# Nanobody variants against a DUF5615 domain-containing protein

The target is a DUF5615 domain-containing protein.

Target sequence: MKAPAAHLVFLLDASAPESVALALEKAGHKAIRHSNVLADGATDIVVCETALANGAILIAVDKDMKQLTKRFNPDQERFKKLSMIQIACNGVMASKRLEQALSIIEHEWAISRKKAASRLWFEIANHRMTTYR

Starting nanobody, numbered sequentially along the chain: EVQLVESGGGLVQPGRSLTLSCAASGFTDDVLQMGWYRQAPGKQRELVAAIAEGGPVYADSVKGRFTISRDNAKNSIYLQMNSLRPEDTALYYCARLVWPSSRPVRLVWGQGTQVTVSS

The two are predicted to dock like this:
Amino acid sequence: MKAPAAHLVFLLDASAPESVALALEKAGHKAIRHSNVLADGATDIVVCETALANGAILIAVDKDMKQLTKRFNPDQERFKKLSMIQIACNGVMASKRLEQALSIIEHEWAISRKKAASRLWFEIANHRMTTYR
Amino acid sequence: EVQLVESGGGLVQPGRSLTLSCAASGFTDDVLQMGWYRQAPGKQRELVAAIAEGGPVYADSVKGRFTISRDNAKNSIYLQMNSLRPEDTALYYCARLVWPSSRPVRLVWGQGTQVTVSS
């Protein structure tokens, strides 16, 4: 018997465009918008805890990996289980690139659930996609 | 048609406690998260506490003093507020994050209940 397809849950950071949320929903996933659950100026700790409480993968739009690592530093205890999709491509392409990446994201996330660290960081750039663990 | 009704607000002295309640009726959608938000005069609405399948989340300003809980049989959530301070004065809103079938995730709000903490 084939295992049922996973319904992933995503939390969109404030920077993520609505088209990204729509693409996730079209694919059958749950997309929680920042404004649904958080106020402007919510701390990164609260954003992370909200993602973890919902079993959600955080989606952030930021071309600067260094800036995202400063915000959600995986060496800090509170962030080490946080899974993230970094959208580093231009915003016009974000939803299309995400759609292209979804099957890979689903696969890589399932692998991460089996590991002790159980974290996934996935980067979507204009012309490449990269998994970090 | 989902309606959220808050109750339990009032005027209390600093250091005292209140329990807020929120009952939902007419609910048919999948609920992802339930929570409490507050808005003080001249400020933006902020998260106070929320609860989802993975557990509760608290704003830093209330952690250790407030406790969110739920009673699924009564379709209700509660906010136990201990050691109240004047800065907790606000209009407190109950909210539910729902996922209607084939529709975007959306937030449903109650009307609010006033909490005033003053001497």
């Amino acid at each position: 018997m084939k295992a049922p397809a996973a319904h992933l849950v995503f939390l969109l950071d404030a920077s993520a465009p609505e088209s990204v949320a729509l693409a996730l929903e079209k694919a059958g996933h749950k997309a929680i918008r920042h404004s649904n659950v958080l106020a402007d100026g919510a701390t990164d700790i609260v954003v992370c805890e909200t993602a973890l409480a919902n079993g959600a993968i955080l989606i952030a739009v930021d071309k600067d990996m260094k800036q995202l690592t400063k915000r959600f530093n995986p060496d800090q205890e509170r962030f080490k289980k946080l899974s993230m999709i970094q959208i580093a491509c231009n915003g016009v392409m974000a939803s299309k690139r995400l759609e292209q990446a979804l099957s890979i994201i689903e696969h890589e996330w399932a692998i991460s659930r089996k590991k002790a660290a159980s974290r996934l960081w996935f980067e979507i750039a204009n012309h490449r996609m990269t998994t970090y663990r | 048609e989902v309606q959220l009704v808050e109750s339990g607000g009032g005027l209390v002295q600093p250091g005292r406690s209140l329990t807020l309640s929120c009952a939902a009726s007419g609910f048919t959608d999948d609920v992802l998260q339930m929570g409490w938000y507050r808005q003080a005069p001249g400020k933006q609405r902020e998260l106070v506490a929320a609860i989802a399948e993975g557990g509760p989340v608290y704003a830093d300003s209330v952690k250790g003093r407030f406790t969110i809980s739920r009673d699924n049989a009564k379709n209700s959530i509660y906010l136990q507020m201990n050691s109240l301070r004047p800065e907790d004065t606000a209009l407190y809103y109950c909210a539910r994050l729902v996922w209607p079938s084939s529709r975007p995730v959306r937030l449903v709000w109650g009307q609010g209940t006033q909490v005033t903490v003053s001497s």

Every structure and binding effect described here is computed, not measured.

## 1. Y58V+V105M

Is the Y58V+V105M variant of the starting nanobody worth pursuing for binding?

Prediction: No, it is expected to bind far worse. Y58 originally grazes target V46 and E49, while V105 rests against target A31. The variant has no reliable placement, and neither swap can be blamed alone. The starting design remains the template, the best so far.

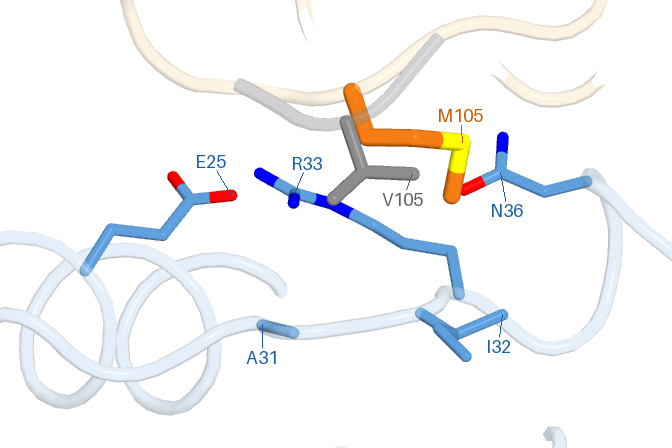
V105M overlaid on the earlier pose near target A31, I32 and N36, with the old side chain gray, the new one orange and target residues blue. In every panel, a dashed line is a polar contact in that particular model; the text counts only contacts that most of the models share.

## 2. Q33A

Would the Q33A variant bind better or worse than the template?

Prediction: Far worse, as modelled. Q33 in CDR1 hydrogen-bonds to target N54. Alanine cannot make that bond, which may explain why no convincing complex emerges.

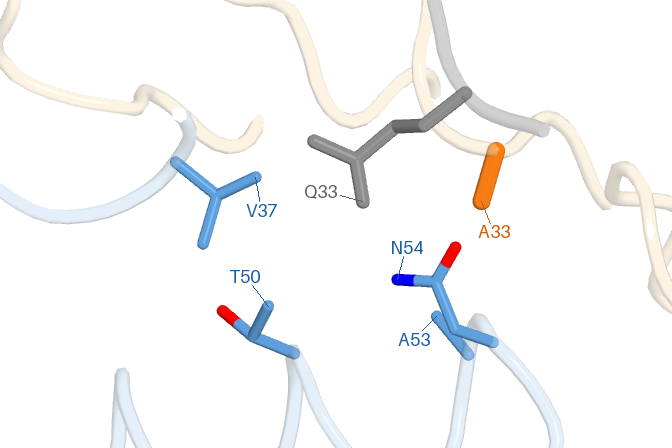
Q33A with target V37, T50, A53 and N54.

## 3. P56T

Where does P56T belong: stronger binder, weaker binder or no change?

Prediction: Stronger binder, by computation. P56 in CDR2 has no steady target contact, and threonine only brushes target A53. So light a touch explains little, though removing proline's ring may relax the backbone. P56T joins the template.

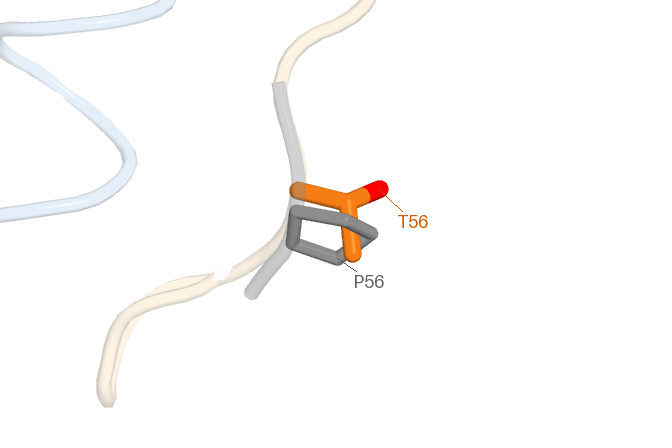
P56T, with no target residue close enough to draw.

## 4. V105Y

Suppose someone swaps in V105Y. Is that an upgrade for binding?

Prediction: No, a large predicted downgrade. In the current template, V105 in CDR3 lightly touches target E25, K30, A31, I32 and N36. The variant cannot be placed confidently, perhaps because tyrosine's ring is too bulky here.

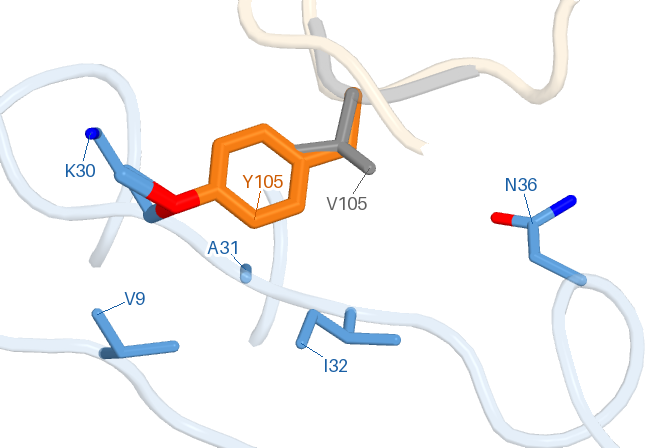
V105Y with target V9, K30, A31, I32 and N36.

## 5. L97M+W99Q

Does L97M+W99Q show enhanced affinity over the template?

Prediction: No, computed affinity is greatly diminished. In CDR3, L97 lies against target I32, N36 and V37, and W99 against target K30. The variant finds no dependable binding position. Lost nonpolar packing is a plausible cause, but the swaps' effects cannot be separated.

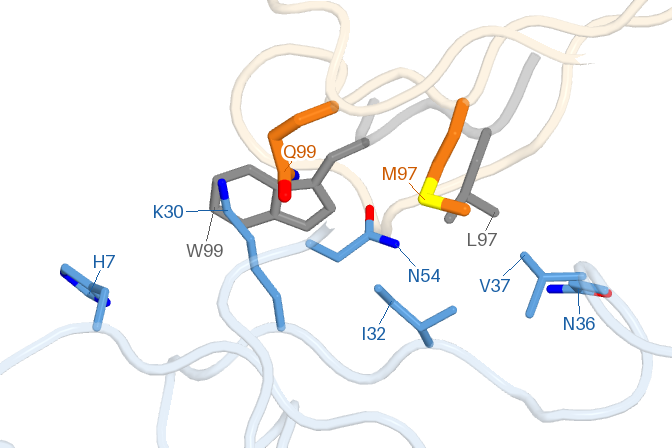
L97M+W99Q with target H7, K30, I32, N36 and V37.

## 6. L107M

Is the L107M variant worth pursuing for binding?

Prediction: Yes, it is expected to bind better. This CDR3 position trades contact with target N36 for target V37, a suitable nonpolar partner for flexible methionine. Framework contacts also appear and may contribute: binder Q44 meets target A39 and hydrogen-bonds to the backbone of target D40, while binder L47 meets target L38. L107M is carried forward.

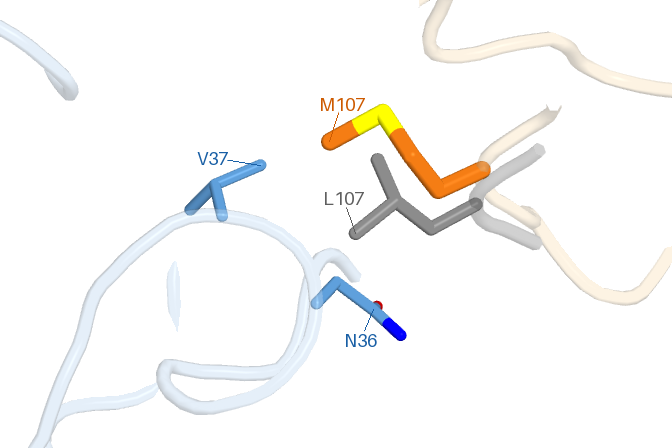
L107M with target N36 and V37.

## 7. G55S

Would the G55S variant bind better or worse than the template?

Prediction: Much worse, as modelled. G55 in CDR2 skims target A53, and serine makes fuller contact with it, so the contacts do not explain the loss. The loop may need a backbone shape that glycine adopts more easily.

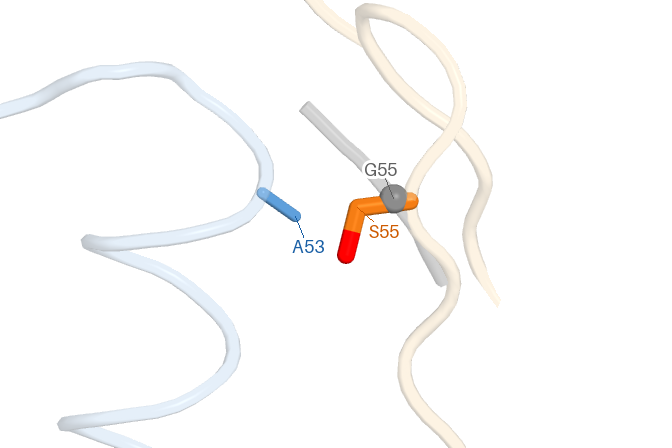
G55S with target A53.

## 8. V57Y

Is V57Y a stronger binder, a weaker binder or no change?

Prediction: A far weaker binder, by computation. V57 in CDR2 sits against E49 on a target helix. With tyrosine, the complex becomes uncertain, suggesting that a large ring fits poorly where compact valine sits.

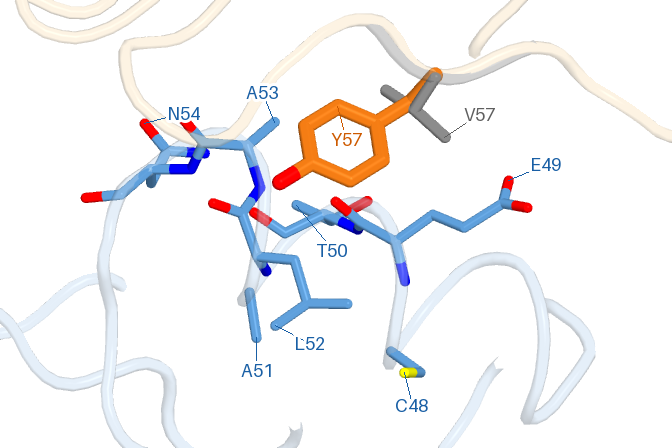
V57Y overlaid on the earlier pose near target E49, T50, L52 and A53.

## 9. W99D

Would swapping in W99D be an upgrade for binding?

Prediction: No, a steep predicted downgrade. The template's W99 rests against target H7 and K30, while the variant has no trustworthy pose. Aspartate could in principle pair with lysine, but tryptophan's broad aromatic surface appears to matter more here.

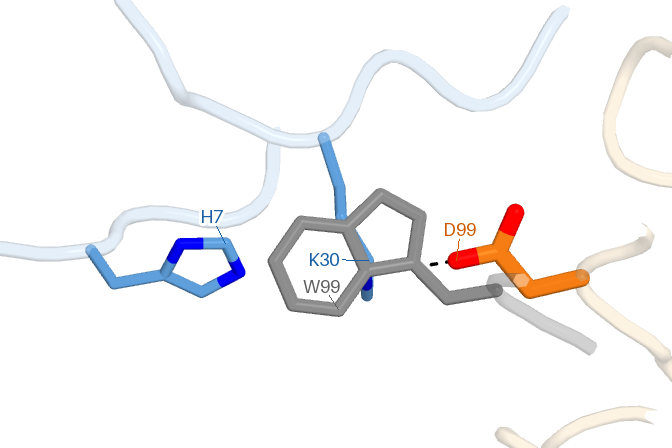
W99D with target H7 and K30.

## 10. L32Y+V57Y

Does L32Y+V57Y enhance affinity over the template?

Prediction: No, modelled affinity falls sharply. Binder L32 contacts target K30 and binder V57 contacts target E49, but neither tyrosine can be located reliably. V57Y alone already causes a large loss, so the effect of L32Y remains unknown.

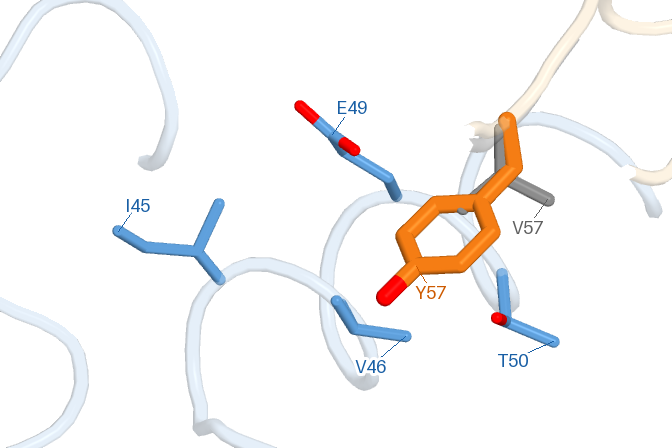
V57Y from this variant, overlaid on the earlier pose near target I45, V46, E49 and T50.

## 11. D30E+P100S

Is the D30E+P100S variant worth pursuing for binding?

Prediction: Yes, it is expected to bind better. Neither original residue contacts the target steadily, nor does the new S100. E30 in CDR1, however, forms a salt bridge with target K30, and binder V105 gains packing against target I32. Glutamate's longer reach is a plausible cause, though neither swap is tested alone. Both enter the template.

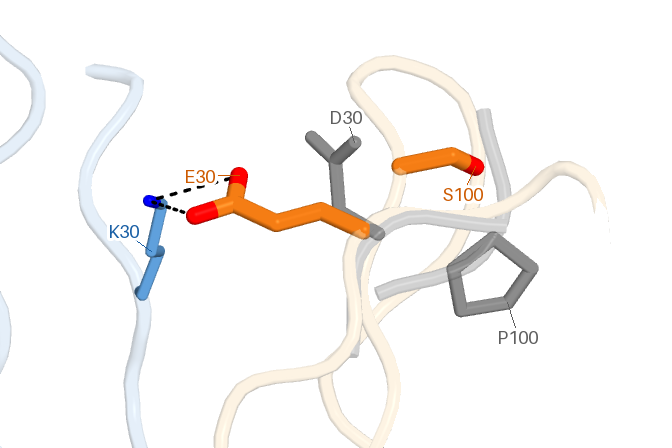
D30E+P100S with target K30.

## 12. A52G

Would the A52G variant bind better or worse than the template?

Prediction: Neither; computed binding is about the same. A52 in CDR2 nestles against target A53 and N54, whereas glycine only grazes A53. Gains elsewhere may compensate: binder L32 meets target I32, binder V57 meets target V46, and the backbones of binder E53 and target A53 hydrogen-bond. The template keeps alanine.

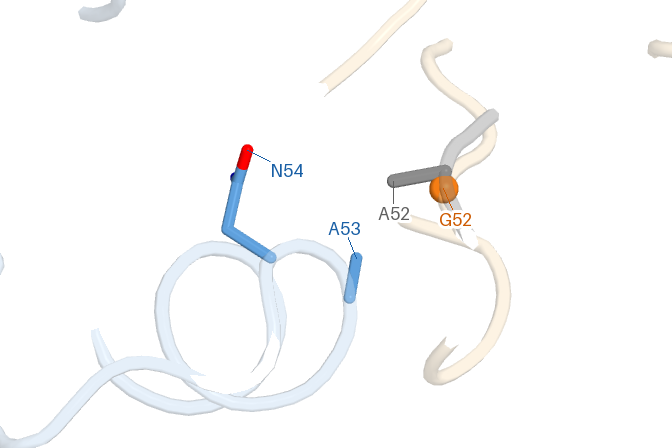
A52G with target A53 and N54.

## 13. L32F

Which bin fits L32F: stronger binder, weaker binder or no change?

Prediction: Weaker binder, as modelled. Phenylalanine keeps leucine's contact with target K30 and adds target V9, but binder A52 loses its packing against target N54. The larger CDR1 side chain may shift how neighboring CDR2 sits.

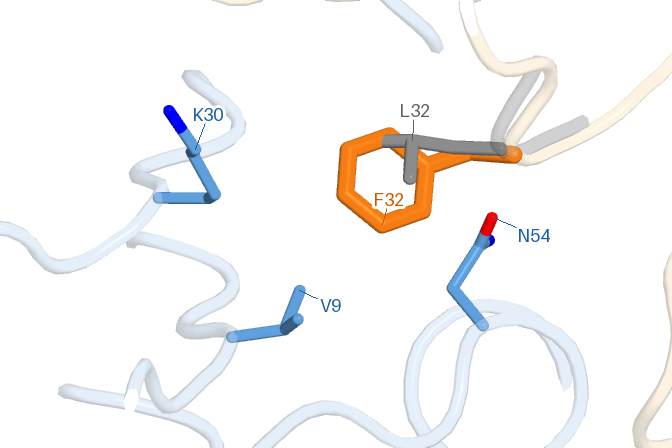
L32F with target V9, K30 and N54.

## 14. E30R

Suppose someone swaps in E30R. Is that an upgrade for binding?

Prediction: No, a large predicted downgrade. The salt bridge to target K30 disappears, and arginine finds no steady partner. Binder Y37 also loses its hydrogen bond to the backbone of target V37, and binder Q44 loses its packing against target A39 and its bond to target D40. Repulsion between like charges may unsettle the wider interface.

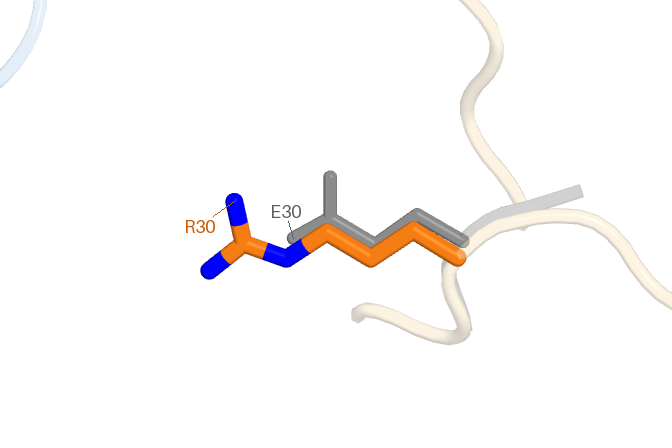
E30R, with the old binder overlaid on the new pose and no target residue close enough to draw.

## 15. Q33L

Does Q33L show enhanced affinity over the template?

Prediction: No, computed affinity is diminished. Leucine only brushes target N54, to which glutamine hydrogen-bonds. Together with Q33A, this suggests that the position needs a polar group, which similar bulk cannot replace.

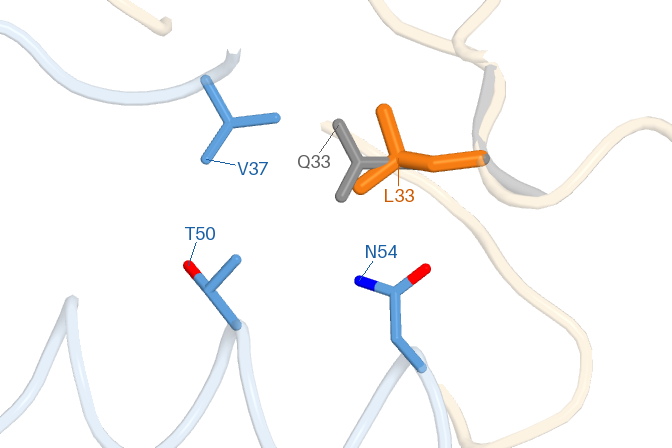
Q33L with target V37, T50 and N54.

## What this target wants from a binder

The best design in the series carries D30E+P56T+P100S+L107M. It is predicted to bind far better than the start, with a confidently modelled interface.

Final sequence: EVQLVESGGGLVQPGRSLTLSCAASGFTDEVLQMGWYRQAPGKQRELVAAIAEGGTVYADSVKGRFTISRDNAKNSIYLQMNSLRPEDTALYYCARLVWSSSRPVRMVWGQGTQVTVSS

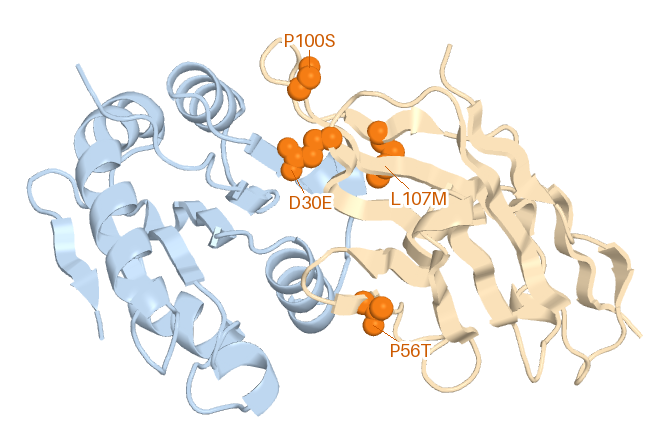
The whole final complex, with the target pale blue, the binder pale orange and side chains that differ from the start as orange spheres.

Around the target strand holding K30, A31 and I32, the predictions favor a long acidic side chain at binder position 30, alongside nonpolar packing from binder L32, L97, W99 and V105. Against the target helix holding E49, A53 and N54, they favor a hydrogen-bonding glutamine at binder position 33 and compact CDR2 residues: alanine or glycine at 52, glycine at 55, threonine over proline at 56 and valine at 57. Binder G54 adds a backbone hydrogen bond to target A53, and binder K63 a salt bridge to target E49, though neither is varied.

Along target V37 to D40, the predictions favor methionine at binder position 107, accompanied by framework contacts from Y37, Q44 and L47.

On the binder, they disfavor arginine at 30, phenylalanine at 32, nonpolar replacements at 33, serine at 55, tyrosine at 57 or 105, and aspartate in place of W99. As G55S and L32F show, an added contact does not by itself improve predicted binding.